Client: What is the target, and where is its site?

Consultant: It is a beta-lactamase-related domain-containing protein from Falsiroseomonas bella, possibly just one domain of it. The site is mostly helical, a nonpolar patch with charged edges. Every structure and effect on binding here comes from computation, not experiment.

Client: The target sequence is: MGLDSITHILADLLAGMDAQEVMLWRRAVPAPAELLCRVGRPADGALPFPDVENGFAGTRFTEQGHLALAALDAPGGLLVIAARRDAPFGDRDAKALRSVLHALAVSKI

The starting minibinder, 75 residues long, is: SNEAQMKGMSPAEQAAFLARENEKSKKRYKRVLTKILKRFVPALKKQYGTKSGAAIAKIEKFKKDFRAPIADVVN

The two are predicted to dock like this:
């Protein structure tokens, strides 16, 4: 799966979730987390890497806005995807992100 | 917001409103994830192959499982 395909997947999430920003990270300890792809409008101030564990799917409220988050182990490390906006997300939003992560992991990005 | 729209509603009216919003959310995510799934289909075919019943079944199971969790979420 190439970067163009990942960008289109994140753009479909951006529109479908009514999000302002969608981000995909990889963390392979001991290396620092790497931002693989981002679409949408960056927040004022840096959004830090969400420190979540494999299998997480949930929501958070932060200074940068409301987040929906999911995390899943993949061959290259932990994948983390986040969507951000000014209104709350729900459990369905986070579970949709987890489904996308599962597909990304199976596709060996 | 849902809270603003539910102001002044009875508990029964609130439950009906939330059920309607839940169904709208299910339909939206079914559409969104179907669109996204199409971008994965070539990679799934490459990984599992397409020449045996077992490979075809794996791809069809993945398609079904990809959308199933969002249908059962309680808001």
């Amino acid at each position: 799966m190439g970067l163009d395909s990942i960008t289109h997947i994140l753009a479909d999430l951006l529109a479908g979730m009514d999000a302002q920003e969608v981000m995909l990270w990889r963390r392979a300890v001991p290396a620092p987390a790497e931002l693989l792809c981002r679409v949408g409008r960056p927040a004022d101030g840096a959004l830090p890497f969400p420190d979540v564990e494999n299998g997480f799917a949930g929501t958070r409220f932060t200074e940068q806005g409301h987040l929906a988050l999911a995390a899943l182990d993949a061959p290259g490390g932990l994948l983390v995807i986040a969507a951000r906006r000014d209104a709350p997300f729900g459990d369905r939003d986070a579970k949709a992100l987890r489904s996308v992560l599962h597909a990304l992991a199976v596709s060996k990005i | 917001s849902n809270e603003a729209q539910m102001k002044g509603m009875s508990p029964a009216e609130q439950a009906a409103f939330l059920a309607r919003e839940n169904e709208k959310s299910k339909k939206r995510y079914k559409r969104v994830l179907t669109k996204i799934l199409k971008r994965f289909v070539p990679a799934l075919k490459k990984q599992y192959g397409t020449k045996s019943g077992a490979a075809i079944a794996k791809i069809e199971k993945f398609k079904k499982d990809f959308r199933a969790p969002i249908a059962d979420v309680v808001n």

How do they meet?

Consultant: Through the binder's second and third helices. Its I36, F40, F62 and F66 cover a patch that includes the target's I9, L13, V100 and A103. This design is our first reference, and each mutant is made from, and compared with, the reference of the moment.

Client: What does Y29N do, in the second helix?

Consultant: It underperforms badly in silico. The tyrosine lies against the target's M17, R92, D93 and A96 and hydrogen-bonds to D93. Asparagine is probably too small to fill that space, though the mutant cannot be placed reliably.

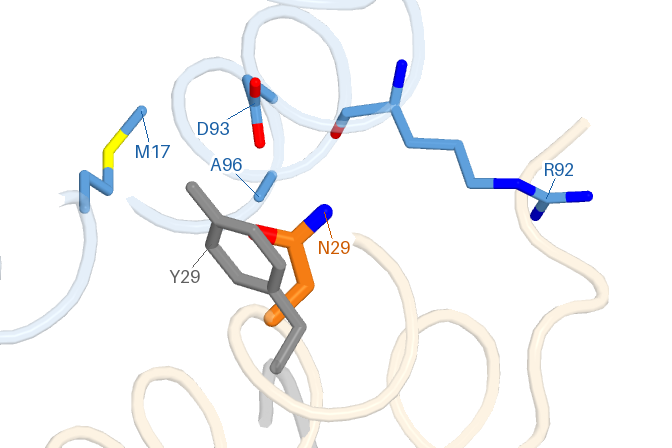
Y29N by the target's M17, R92, D93 and A96, with the old side chain gray, the new one orange and target residues blue. Dashes in these pictures mark polar contacts in a single prediction; the text counts only contacts that most of the models share.

Client: And K26L/L33I, in the same helix?

Consultant: The modelled interaction gets much weaker. Originally K26 grazes the target's R92 and L33 rests on its A96. Isoleucine's branching may suit the helix less well, but with two changes and an uncertain binding position, neither can be blamed.

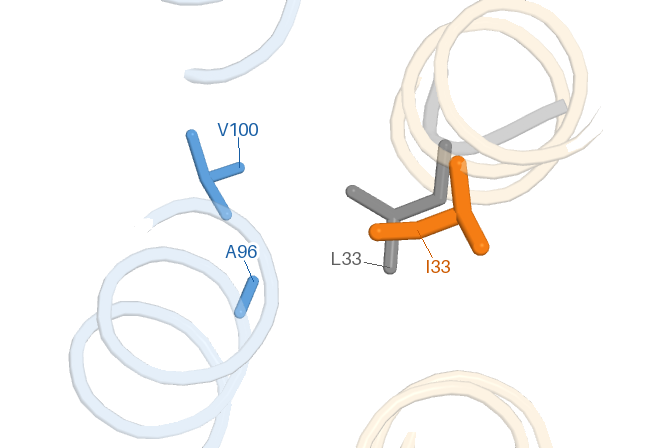
L33I near the target's A96 and V100.

Client: What about K26W/L44N?

Consultant: This mutant underperforms by a wide margin in silico. Tryptophan loses the lysine's faint touch on the target's R92, and neither residue at 44 holds a contact. The binder shifts, gaining contacts with the target's V106 but losing its S25 hydrogen bond to R92. Either change could be responsible.

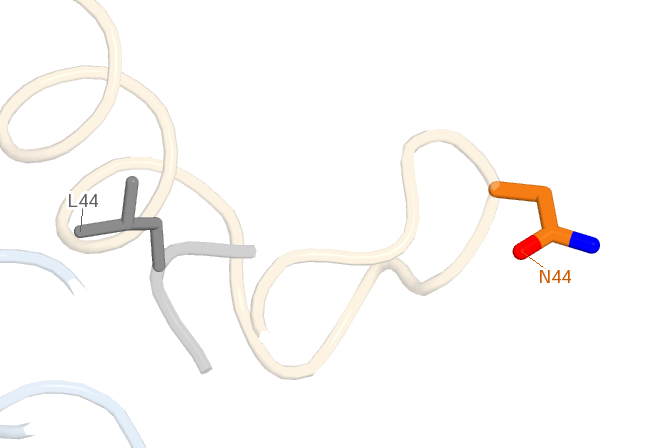
L44N, with the old binder laid onto the new pose and no target residue close enough to draw.

Client: How does Y29Q/P69V fare?

Consultant: The modelled interaction weakens. Glutamine keeps the hydrogen bond to the target's D93 but gives up the ring's packing, while valine, in the third helix, settles against the target's S99. Taken with Y29N, this suggests the ring matters, although P69V may contribute.

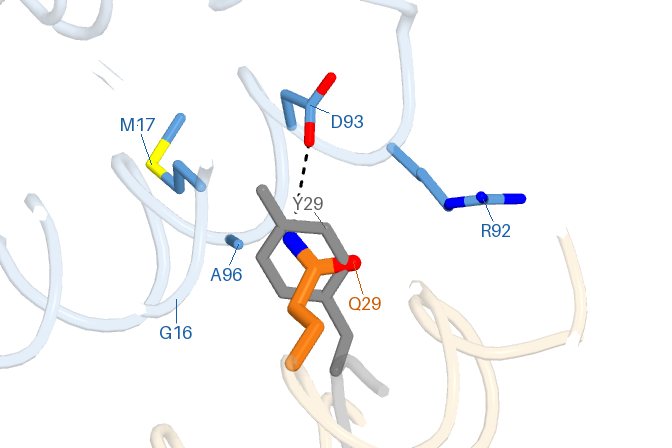
Y29Q among the target's G16, M17, R92, D93 and A96.

Client: What happens with S25Q/K35I?

Consultant: It outperforms in silico and becomes the reference. Serine hydrogen-bonds to the target's R92, while the longer glutamine bonds to that residue's backbone and lies against it and G90. Isoleucine trades a salt bridge with the target's D12 for packing against D12 and L13. The binder also shifts, and its Y29 loses hold of the target's D93. The credit belongs to the pair.

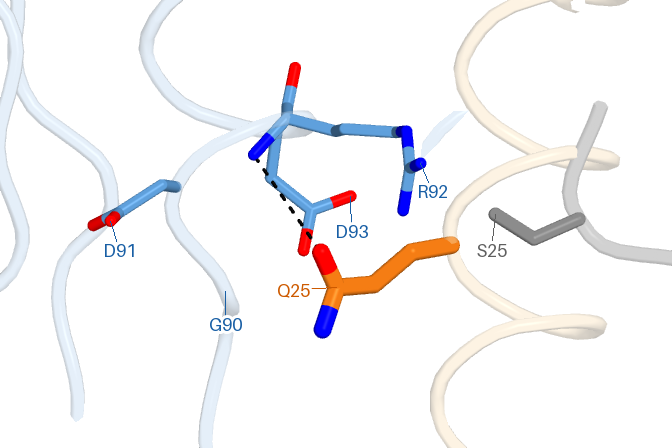
S25Q beside the target's G90, D91, R92 and D93.

Client: And N22L, earlier in that helix?

Consultant: The modelled interaction is essentially unchanged, so N22 stays. Its hydrogen bond to the target's R92 gives way to a glancing leucine contact, suggesting the bond is dispensable.

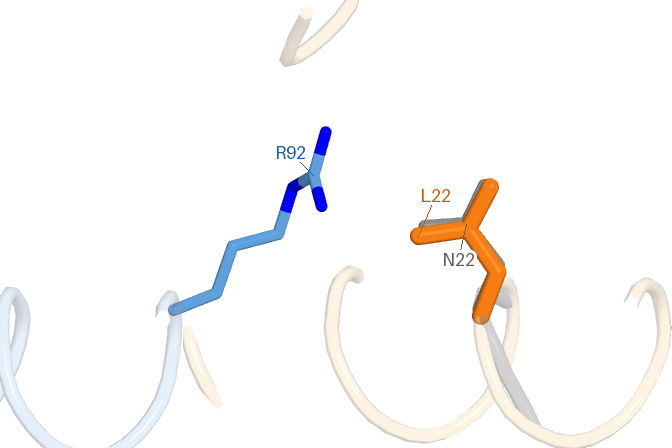
N22L next to the target's R92.

Client: What does R28A do?

Consultant: In silico, it underperforms severely. The arginine lies along the target's M17 and forms a salt bridge with D93, despite the like charge of R85 nearby. Alanine only skims G16 and D93, and the binder's Q25 and R31 lose polar contacts too. Reach and charge probably both count.

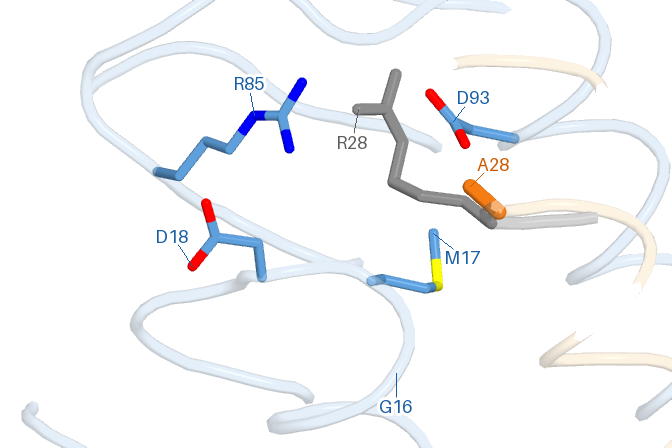
R28A with the target's G16, M17, D18, R85 and D93.

Client: How about P69K, in the third helix?

Consultant: The modelled interaction gets stronger, making this the reference. Proline has no lasting target contact, and lysine only brushes the target's S99. Removing proline may steady the helix, but that is an inference.

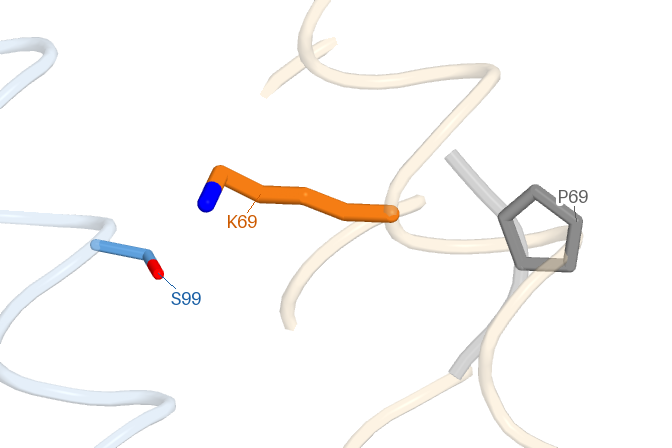
P69K near the target's S99, with the old binder laid onto the new pose.

Client: And A12E, near the start of the binder's second helix?

Consultant: It outperforms in silico and is carried forward as the reference. Neither alanine nor glutamate keeps a contact with the target, so the contacts do not explain the gain.

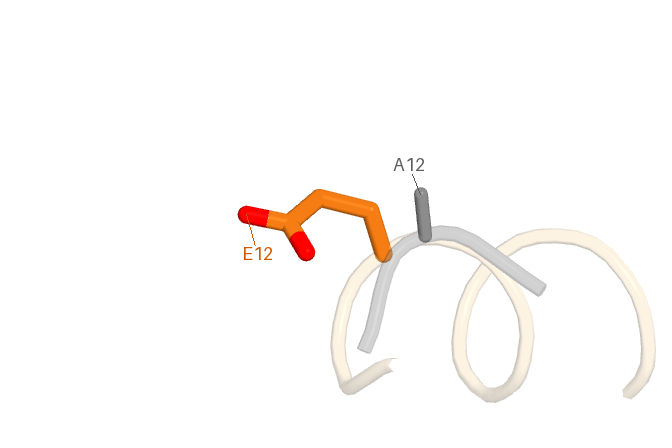
A12E, with the old binder laid onto the new pose and no target residue within drawing range.

Client: What about V74I, near the end of the chain?

Consultant: It performs on a par with the reference in silico, and V74 stays. Both side chains only graze the target's R92, so the extra carbon seems to find little to do.

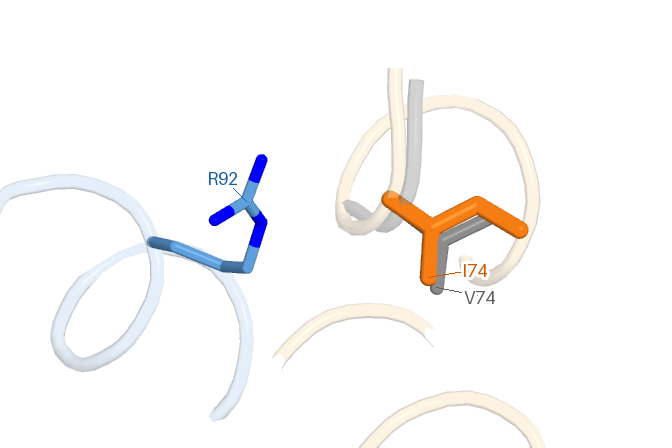
V74I beside the target's R92.

Client: What comes of Q47L, late in the second helix?

Consultant: A weaker modelled interaction. Glutamine lies against the target's S107 and K108, whereas leucine keeps only S107 and the binder shifts. A polar side chain may better suit this polar loop.

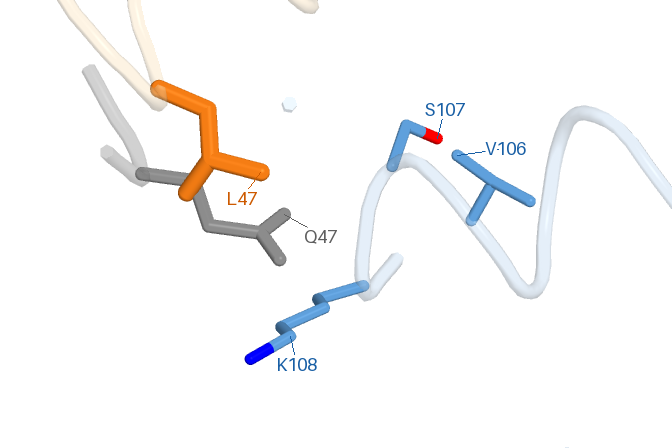
Q47L by the target's V106, S107 and K108.

Client: And L33A?

Consultant: It underperforms in silico. Leucine lightly touches the target's A96 and V100; alanine holds neither, and the binder moves. Even loose nonpolar bulk may help seat the helix.

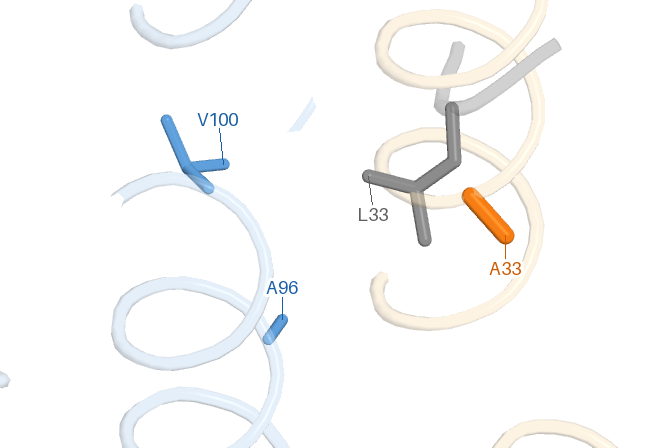
L33A opposite the target's A96 and V100.

Client: How does D72E do, in the third helix?

Consultant: The modelled interaction holds about level, and D72 stays. Aspartate forms a salt bridge with the target's K95 that glutamate does not maintain, so that bridge appears to add little.

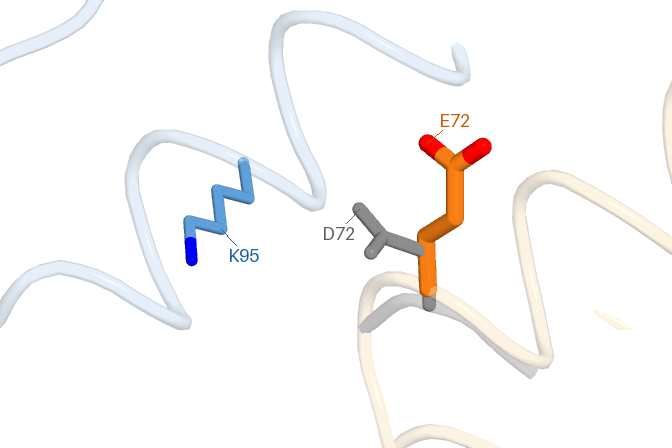
D72E near the target's K95.

Client: What about R28K/F40E?

Consultant: The modelled interaction weakens sharply. In this reference, R28 hydrogen-bonds to the backbone of the target's G16; lysine loses that bond but pairs with D18. F40 nestles among the target's M1, I9, A103, L104 and S107. Glutamate still touches I9, and gains hydrogen bonds to S5 and S107 and a salt bridge with K108. Putting charge into a greasy patch is a likely cost, but neither change is isolated.

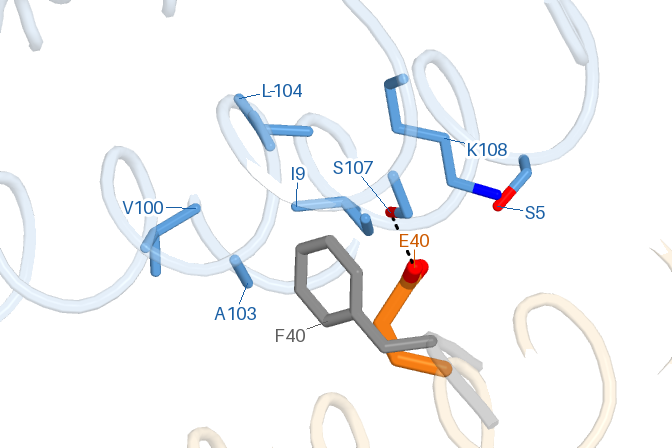
F40E among the target's S5, I9, V100, A103, L104, S107 and K108.

Client: And K69E?

Consultant: In silico, the mutant underperforms. In the current reference, lysine lies along the target's S99 and H102. Glutamate substitutes a hydrogen bond to S99, and the binder shifts. Lysine's length or charge therefore seems useful, beyond simply replacing proline.

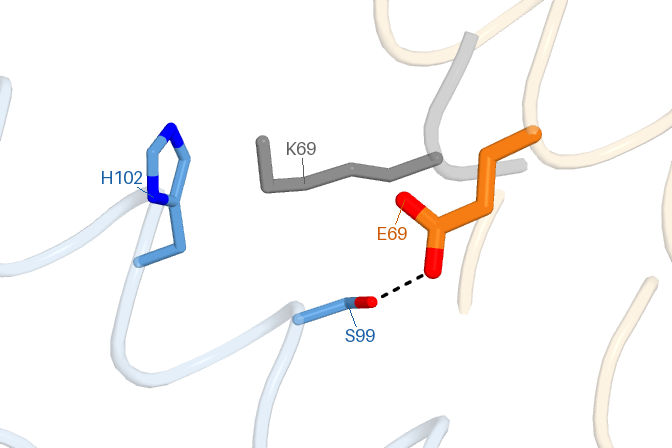
K69E beside the target's S99 and H102.

Client: What does V73W do, in the same helix?

Consultant: It makes the modelled interaction far weaker. Valine fits against the target's R92, K95 and A96, and its backbone hydrogen-bonds to R92. Tryptophan keeps only a faint touch on R92, presumably because it is too large for the space.

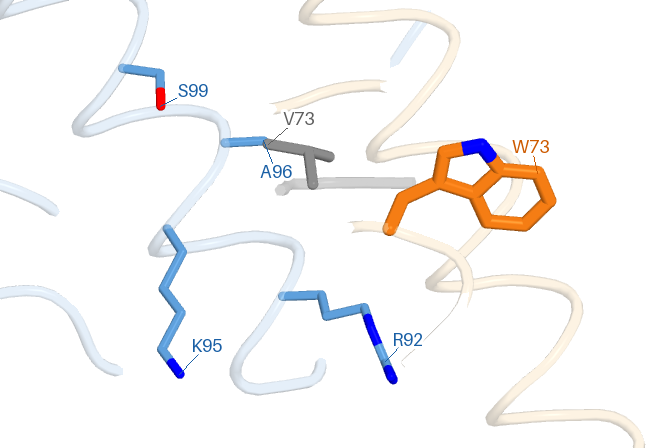
V73W with the target's R92, K95, A96 and S99.

Client: Which design is best overall?

Consultant: The one carrying A12E/S25Q/K35I/P69K. It far outperforms the start in silico, with a confidently predicted interface. Its sequence is: SNEAQMKGMSPEEQAAFLARENEKQKKRYKRVLTIILKRFVPALKKQYGTKSGAAIAKIEKFKKDFRAKIADVVN

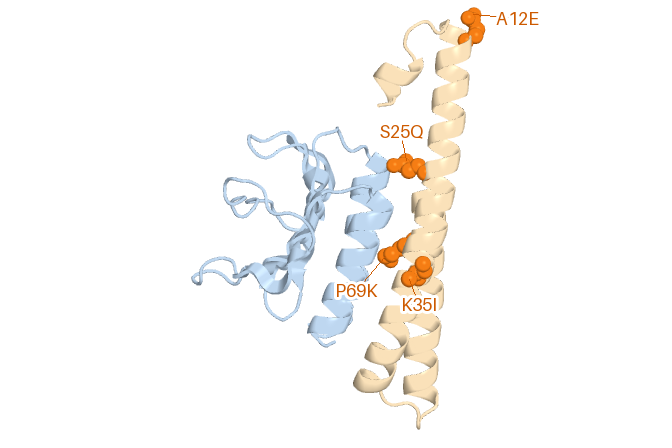
The final complex, target pale blue and binder pale orange, with side chains that differ from the start as orange spheres.

Client: So what does this target want from a binder?

Consultant: The predictions favor nonpolar side chains over the target's I9, L13, V100 and A103, supplied by the binder's I36, F40, F62 and F66, though that rests mainly on contacts. Along the target's G16, M17 and R92 to A96, they favor an aromatic Y29, a long, positive R28, leucine at 33 and a compact V73.

They also prefer binder Q25 and I35 as a pair, polar Q47 by the target's K108, lysine at 69 by its S99 and H102, and, for unexplained reasons, glutamate at binder position 12. Binder positions 22, 72 and 74 tolerate the changes tried. Avoid shrinking 28, 29 or 33, putting a large ring at 73, or trading packing for polar bonds, especially around F40.